The target was an Htaa domain-containing protein from an unclassified Microbacterium, and the sequence used may be just one domain of it. The site was a patch of helix, strand and loop residues, rich in aromatic side chains, and the binder was a 116-residue nanobody (VHH).

Target sequence: MATSTLIWPIKRSFTTYVERMDDGQIDLTGGAIRQADNFLFPSAGDGRFAGSVTFSGHYGMLFLQITEIEIGASDRGMLLTVEDEDFTGGRRTLLDLQQPVDLFDGRSYPSPQLTTEGSELFFENYPAGSVFDPVRIRNE

Starting nanobody: QVQLQESGGGLVQAGGSLRLSCVASGRGFSKMIMVWFRQAPGKERKFVAAIYRGKTNEAESVKGRFTISRDNAKNTVHLQMNSLKPEDTAVYYCHSSLRFTDPDYWGKGTQVTVSS

Backbone model:
Amino acid sequence: MATSTLIWPIKRSFTTYVERMDDGQIDLTGGAIRQADNFLFPSAGDGRFAGSVTFSGHYGMLFLQITEIEIGASDRGMLLTVEDEDFTGGRRTLLDLQQPVDLFDGRSYPSPQLTTEGSELFFENYPAGSVFDPVRIRNE
Amino acid sequence: QVQLQESGGGLVQAGGSLRLSCVASGRGFSKMIMVWFRQAPGKERKFVAAIYRGKTNEAESVKGRFTISRDNAKNTVHLQMNSLKPEDTAVYYCHSSLRFTDPDYWGKGTQVTVSS
């Protein structure tokens, strides 16, 4: 496995909301790029992905960062986690990825569900169990 | 659904003080991002102050003079306005967003007039 890319819109209703704000911004750093509705995060090996997507607005009241994505198995299933220095332990479990669909060039998780900890990151505006947009891993 | 109602406006001499209130009806007040805007005649609506839970931000033009606060028990946001100047004359609007997919909520505004 030479390289992989995590391809993910995150949540289209959220990105649309941020983009409609007078002071809304979506900033990409660390190698993350955006193509159409998708954010693309390059692999950093072993289920880790580089890059950051930062959402901001409401005059400093809205700040949310998706960074240091990891996908890995746990005793509670396949999870997507992110780095969050303000969260206990420094890593926030964001999604329960649910059942995968294998593809010829990778894998998709078509119905990932937001965890309770993930809901807190989204200002409890999406309840836990909300279905987020599909996560796809494309192998090169 | 959320309804917002402002109060506390009026006529005051320069150097004086006013305290605006915005009462929110509906559920989820503690999760709301609450913002005060103001609009002078013929001008664009401008940001004044914002609060989310314990975090606040006041515009540079009012920093040190205006303070935003909230009382979750009364579903109320306040704007304490001190050292008022004639350029603070405007209609002040309370604004809120509860859900990312819902439209923003606006109050009808309260007039503040600062005489020199």
């Amino acid at each position: 496995m030479a390289t992989s890319t995590l391809i993910w819109p995150i949540k289209r209703s959220f990105t649309t909301y941020v983009e409609r704000m007078d002071d809304g911004q979506i900033d990409l750093t660390g190698g993350a790029i955006r193509q159409a509705d998708n954010f693309l995060f390059p692999s950093a090996g072993d289920g880790r992905f580089a890059g950051s997507v930062t959402f901001s607005g409401h005059y400093g009241m809205l700040f949310l960062q998706i960074t240091e994505i990891e996908i890995g198995a746990s005793d509670r299933g396949m999870l997507l986690t992110v780095e969050d220095e303000d969260f206990t332990g420094g890593r926030r479990t964001l999604l329960d990825l649910q059942q995968p669909v294998d593809l010829f060039d990778g894998r998709s998780y078509p119905s990932p569900q937001l965890t309770t900890e993930g809901s807190e990151l989204f200002f409890e505006n999406y309840p836990a169990g909300s279905v987020f947009d599909p996560v796809r891993i494309r192998n090169e | 659904q959320v309804q917002l109602q402002e109060s506390g406006g009026g006529l005051v001499q320069a150097g004086g003080s006013l305290r605006l209130s915005c009462v929110a009806s509906g559920r989820g007040f503690s999760k709301m991002i609450m913002v005060w805007f103001r609009q002078a005649p013929g001008k664009e609506r401008k940001f004044v102050a914002a609060i989310y839970r314990g975090k606040t931000n006041e515009a540079e033009s009012v920093k040190g003079r205006f303070t935003i606060s909230r009382d979750n028990a009364k579903n109320t946001v306040h704007l304490q306005m001190n050292s008022l100047k004639p350029e603070d004359t405007a209609v002040y609007y309370c604004h809120s967003s509860l859900r990312f997919t819902d439209p923003d909520y606006w109050g009808k505004g309260t007039q503040v007039t600062v005489s020199s």

Nothing here rests on a binding experiment: structures and outcomes alike were predicted. Residues are numbered sequentially along each chain, not by an antibody scheme.

The site drew on three stretches of the target: the helical residues Phe14, Tyr17 and Arg20, a loop and strand from His58 to Leu62, and a mostly loop segment from Phe122 to Tyr126. At the start, the nanobody's framework residues Phe37 and Phe47 lay against target Tyr59, much of CDR2 gathered around target Met61, and Phe100 in CDR3 sat among the rings of target Phe14, Tyr17, Phe122, Phe123 and Tyr126. Each candidate was made from, and compared with, the best design so far, which I'll call the template.

The first candidate, Asn57Phe in CDR2, was predicted to bind far more weakly. Asn57 had made a hydrogen bond to the backbone of target Tyr59, which a phenylalanine side chain cannot do. The new complex could not be modelled reliably, so blaming the lost bond or the added bulk is only an inference. The starting design remained the template.

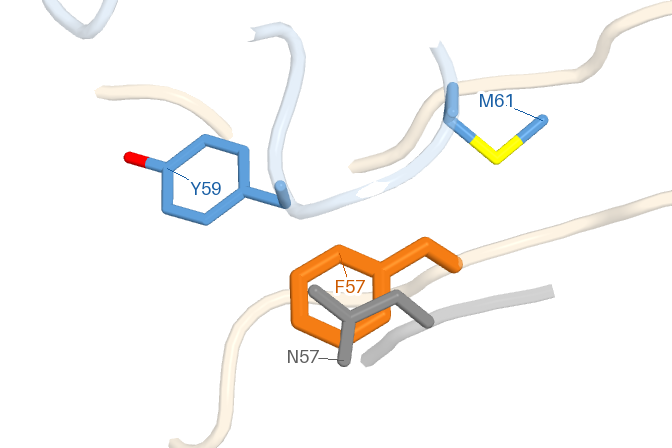
Asn57Phe beside target Tyr59 and Met61, with the old side chain in gray, the new one in orange and target residues in blue. In every panel, a dashed line is a polar contact in that particular model; the text goes by what most predictions agree on, which may be fewer bonds.

Next came Arg99Met in CDR3, and the predicted effect was strongly positive. The arginine had only grazed target Tyr17 and Asn125, whereas methionine settled against His58, Leu62, Phe123 and Asn125. A flexible, uncharged side chain probably suited this largely nonpolar surface better than a charged group that prefers water. Elsewhere, binder Tyr52 gained a hydrogen bond to target Asn125, and the backbone of binder Phe100 gained one to target Tyr17. In exchange, the nanobody gave up the salt bridge from Arg53 to target Glu124, the hydrogen bond from Ser97 to target Tyr17, and the contact of Phe100 with target Phe123. This candidate became the template.

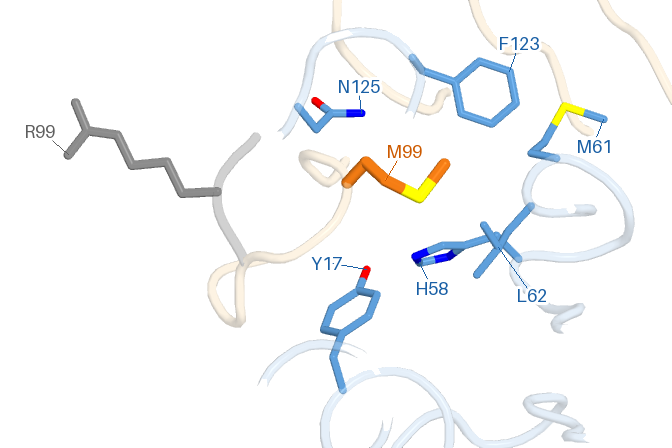
Arg99Met among target Tyr17, His58, Leu62, Phe123 and Asn125, with the old binder laid onto the new pose.

Pairing Ala50Val in CDR2 with Asp102Tyr in CDR3 gave a design expected to be a stronger binder. Valine touched target Met61 as alanine had, although binder Ile33 lost its contact with that residue. Asp102 had hardly reached target Arg20, but tyrosine rested against both Tyr17 and Arg20, as a broad aromatic ring is well shaped to do. That was the more visible change, though this candidate could not separate the two contributions. Both substitutions were carried forward.

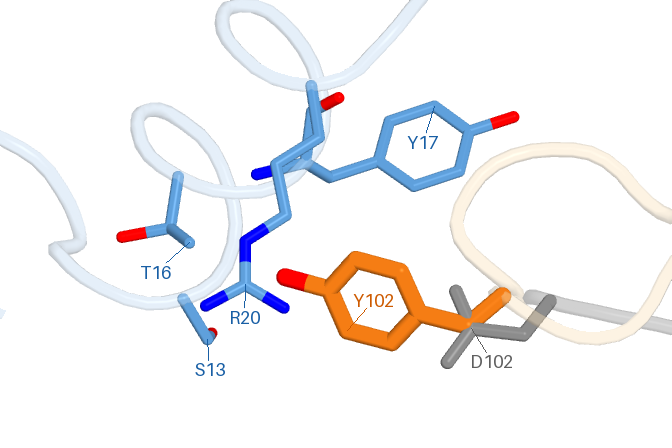
Asp102Tyr next to target Ser13, Thr16, Tyr17 and Arg20.

Val50Leu was expected to hurt a great deal. Leucine kept the contact with target Met61 and also reached His58, while binder Met99 came away from target Leu62. The longer side chain may have crowded a surface that Met99 also used, so that a new contact came at the expense of a more useful one. Valine stayed.

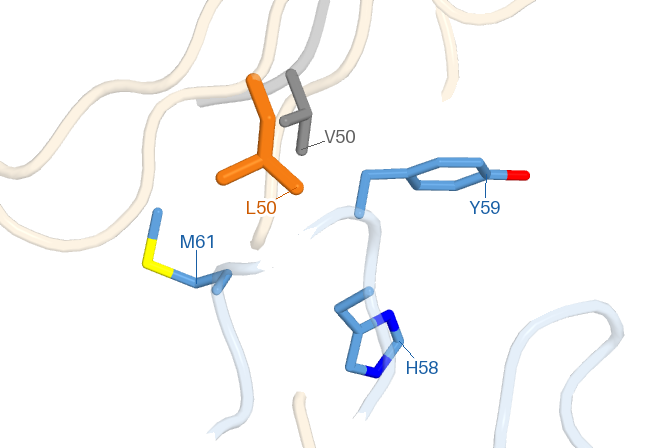
Val50Leu with target His58, Tyr59 and Met61.

A candidate combining Val50Trp with the reversion Tyr102Asp was predicted to bind much more weakly. Tryptophan spread over target Tyr59, Gly60 and Met61 and hydrogen-bonded to the Tyr59 backbone, while aspartate at 102 made no lasting contact in place of those with Tyr17 and Arg20. Binder Ile33 regained target Met61 and Arg53 regained its salt bridge, but Met99 lost target His58 and Leu62, and Lys55 lost Met61. Bulk at 50, the missing ring at 102, or both could have been responsible. Neither substitution was kept.

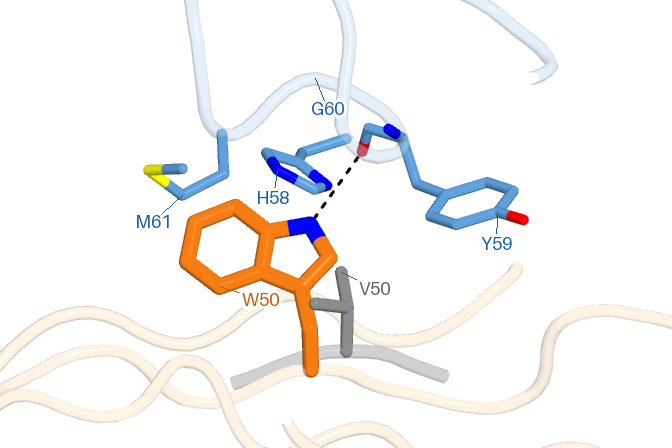
Val50Trp alongside target His58, Tyr59, Gly60 and Met61.

For Tyr52Gly in CDR2, the predicted effect was strongly negative. Tyrosine had linked two stretches of the target, lying against Met61 and Phe123 and hydrogen-bonding to Asn125, and glycine left only a faint touch on Met61. Binder Arg53 also lost a hydrogen bond to the backbone of target Phe123, and Met99 lost target Asn125, although Ile33 picked up Met61. Removing the ring probably left a gap and may have loosened the loop. The template kept Tyr52.

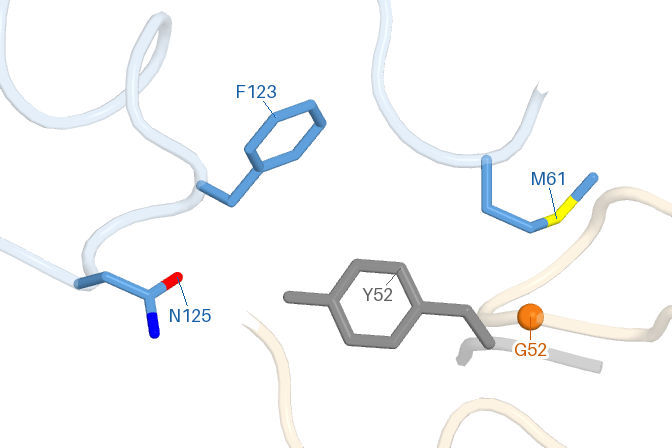
Tyr52Gly facing target Met61, Phe123 and Asn125.

With Ser97Gln in CDR3, the nanobody was predicted to bind more tightly. In the template, serine merely brushed target His58. Glutamine lay against target Tyr17 and hydrogen-bonded to it, suggesting that its extra length brought a polar group back within reach of that residue. Binder Phe100 also recovered its contact with target Phe123, while Met99 lost its contact with Asn125. Gln97 joined Val50, Met99 and Tyr102 in the template.

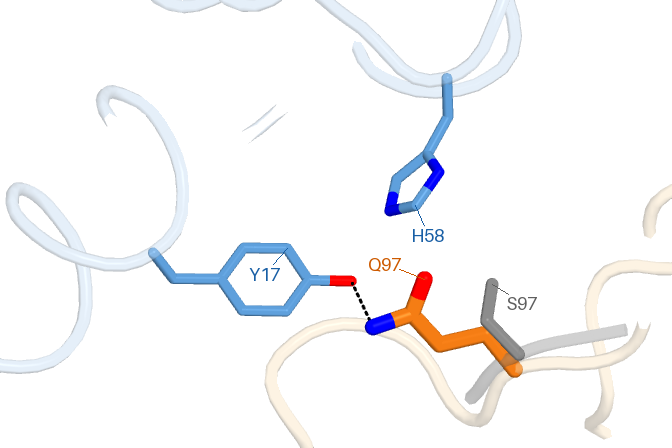
Ser97Gln near target Tyr17 and His58.

Arg53Gln in CDR2 left predicted binding about the same. The arginine had hydrogen-bonded to the backbone of target Phe123, and glutamine found no steady partner. That bond was apparently worth little, as can happen when water is able to take over. The template was unchanged.

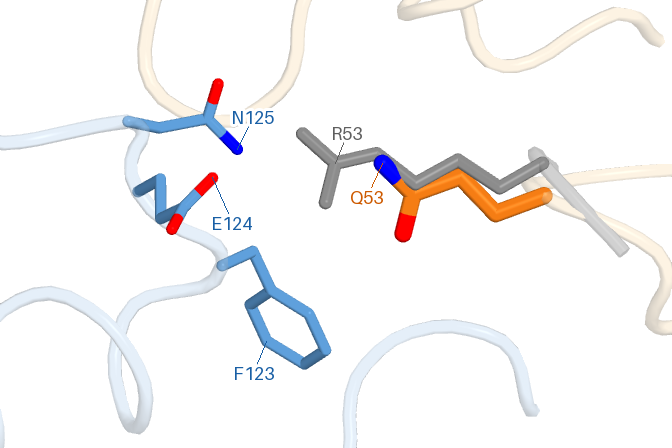
Arg53Gln by target Phe123, Glu124 and Asn125.

The reversion Met99Arg produced what was expected to be a far weaker binder. Arginine leaned on target Asn125 and abandoned His58, Leu62 and Phe123. Binder Tyr52 lost its hydrogen bond to target Asn125, and Tyr102 lost its contact with target Tyr17. The salt bridge from Arg53 to target Glu124 returned without rescuing the design, which supported the view that nonpolar packing at 99 mattered more than that charge pair. Methionine was retained.

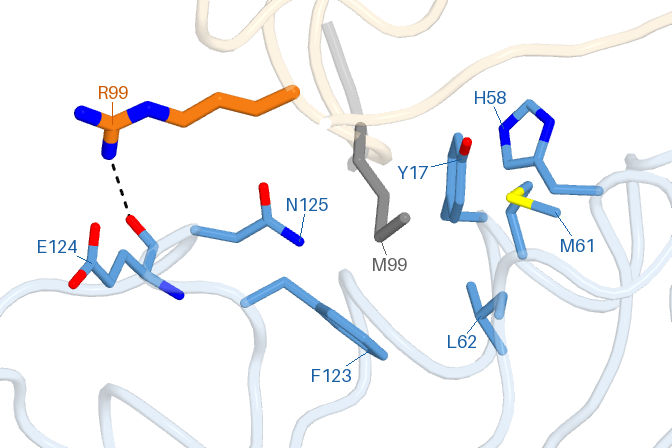
Met99Arg among target Tyr17, His58, Leu62, Phe123, Glu124 and Asn125.

Together, Arg53Tyr and Asn57Asp were expected to hurt badly. Both hydrogen bonds to the target backbone disappeared: Tyr53 had no stable contact, and Asp57 only skimmed Tyr59 and Met61. Binder Val50 gained target Tyr59, but Tyr52 lost its bond to Asn125 and Gln97 no longer lay against target Tyr17. Since Arg53Gln had shed its bond harmlessly, position 57 was the likelier culprit, perhaps because a charged aspartate lacks asparagine's hydrogen-bond donor. Neither substitution was tested alone, and both were dropped.

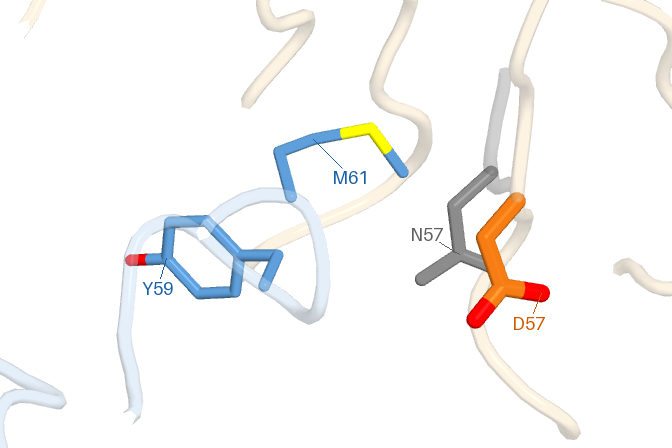
Asn57Asp beside target Tyr59 and Met61.

The CDR3 pair Phe100Leu and Thr101Leu had a roughly neutral predicted effect. Leu100 kept the phenylalanine's contacts with target Phe14, Tyr17, Leu62, Phe122, Phe123 and Tyr126, along with its backbone hydrogen bond to Tyr17. It let go of Asn125, which Leu101 now touched, where threonine had scarcely met Tyr17. Binder Met99 added a contact with target Met61 and a backbone hydrogen bond to Asn125, while Tyr52 lost its own bond to Asn125. An aliphatic side chain thus seemed able to occupy the aromatic cluster, though Leu101 may have offset a loss. The template stayed as it was.

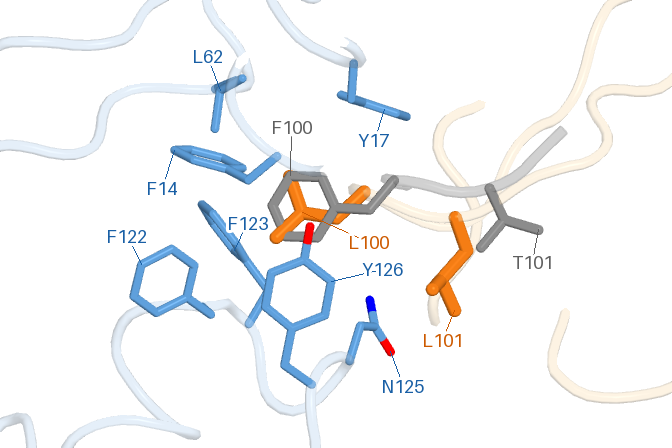
Phe100Leu and Thr101Leu amid target Phe14, Tyr17, Leu62, Phe122, Phe123, Asn125 and Tyr126.

Ile33Leu in CDR1 was expected neither to help nor to hurt. Both isomers touched target His58, and leucine also reached Met61, as did binder Met99 in this model. The added contacts brought no evident gain, for reasons the contacts themselves did not reveal, and isoleucine stayed.

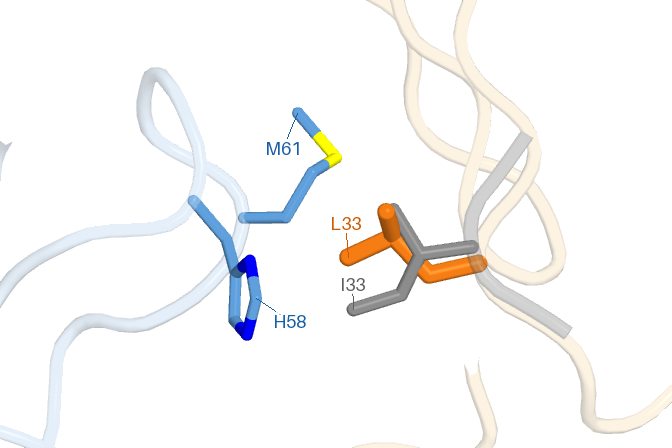
Ile33Leu with target His58 and Met61.

The Arg53Lys candidate was predicted to bind about as tightly as the template. Lysine preserved both the positive charge and the hydrogen bond to the backbone of target Phe123, so the interface saw little difference. It was not carried forward.

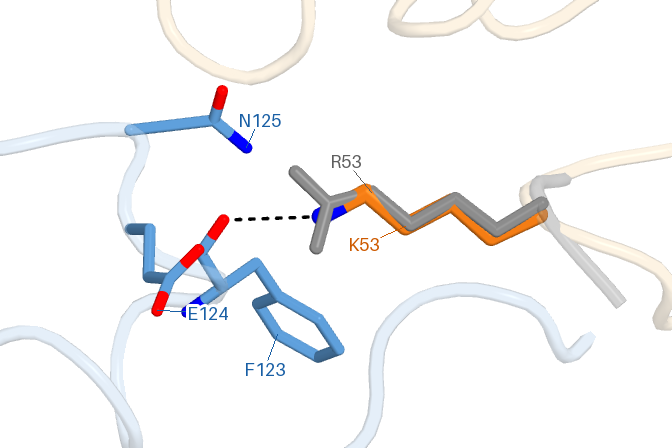
Arg53Lys near target Phe123, Glu124 and Asn125.

Phe100Tyr had a large negative predicted effect. Tyrosine still touched target Phe14, Tyr17, Asn125 and Tyr126 and kept the backbone bond to Tyr17, but it lost Leu62, Phe122 and Phe123. The bond from binder Tyr52 to target Asn125 and the packing of Gln97 against target Tyr17 went too. The likely reason was the hydroxyl, which needs both room and a polar partner and may have kept the ring from seating in a hydrophobic pocket. That would also fit the tolerance of leucine here alongside Leu101. Phe100 remained.

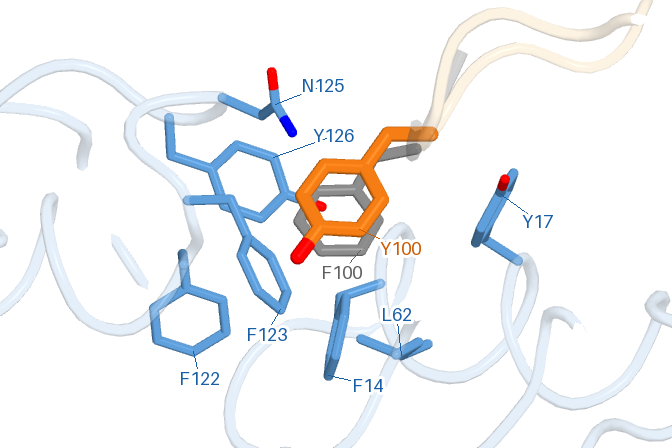
Phe100Tyr amid target Phe14, Tyr17, Leu62, Phe122, Phe123, Asn125 and Tyr126.

Thr56Ser in CDR2 made no appreciable difference to predicted binding. Either residue was only in glancing contact with target Met61, so the deleted methyl group probably did little at the interface. Binder Val50 gained a contact with target Tyr59, but the template was not replaced.

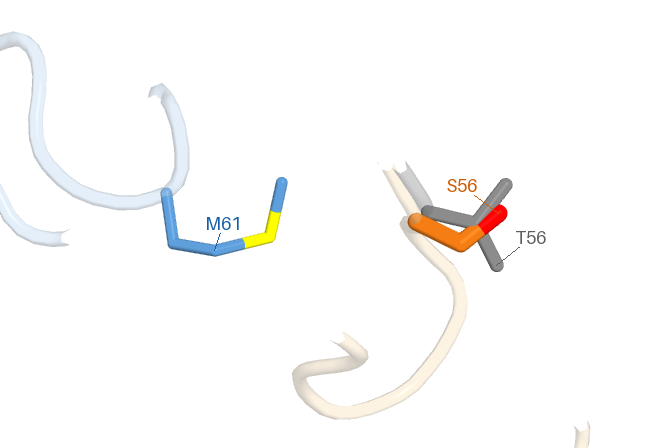
Thr56Ser next to target Met61.

A candidate carrying Val50Leu and Arg53Trp was expected to be a much weaker binder. Leucine touched target Met61 as valine had, tryptophan lost the bond to the Phe123 backbone without finding a steady contact, and binder Phe100 came away from target Phe123. Val50Leu had already been very unfavorable alone and could account for the result, leaving the effect of tryptophan unknown. This time Met99 kept target Leu62, so that particular loss could not be the whole explanation for leucine's cost. Neither substitution was adopted.

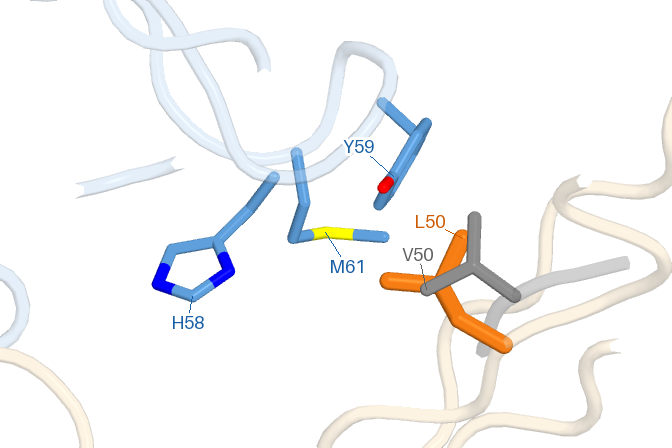
Val50Leu beside target His58, Tyr59 and Met61.

The best design overall was therefore the template carrying Ala50Val, Ser97Gln, Arg99Met and Asp102Tyr. It was predicted to bind far more tightly than the starting nanobody, and its interface was modelled with confidence.

Final sequence: QVQLQESGGGLVQAGGSLRLSCVASGRGFSKMIMVWFRQAPGKERKFVAVIYRGKTNEAESVKGRFTISRDNAKNTVHLQMNSLKPEDTAVYYCHSQLMFTYPDYWGKGTQVTVSS

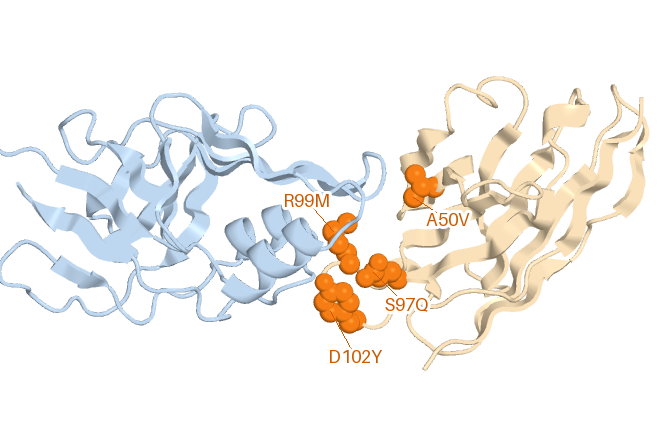
The whole final complex, with the target in pale blue, the binder in pale orange and the side chains that differ from the start as orange spheres.

Against this target, the predictions favored a CDR3 that brought nonpolar side chains to the hydrophobic part of the site. That meant methionine at 99, against target His58, Leu62 and Phe123, and phenylalanine at 100 in the aromatic cluster, with leucine an equal alternative when paired with Leu101. They also favored engaging target Tyr17, through the long polar side chain of Gln97 and probably the ring of Tyr102, whose benefit was seen only together with Val50.

In CDR2, the predictions favored a compact valine at 50 against target Met61, a tyrosine at 52 spanning target Met61, Phe123 and Asn125, and an asparagine at 57 bonded to the backbone of target Tyr59. Binder Phe37, Phe47 and Lys55 also stayed in the interface but were never varied. There was latitude for leucine at 33, glutamine or lysine at 53, and serine at 56.

The choices to avoid were arginine at 99, tyrosine at 100, glycine at 52, phenylalanine at 57 and leucine at 50, with Trp50 and Asp57 suspect from paired substitutions. The salt bridge to target Glu124 did not appear worth recovering at the expense of the packing around binder Met99.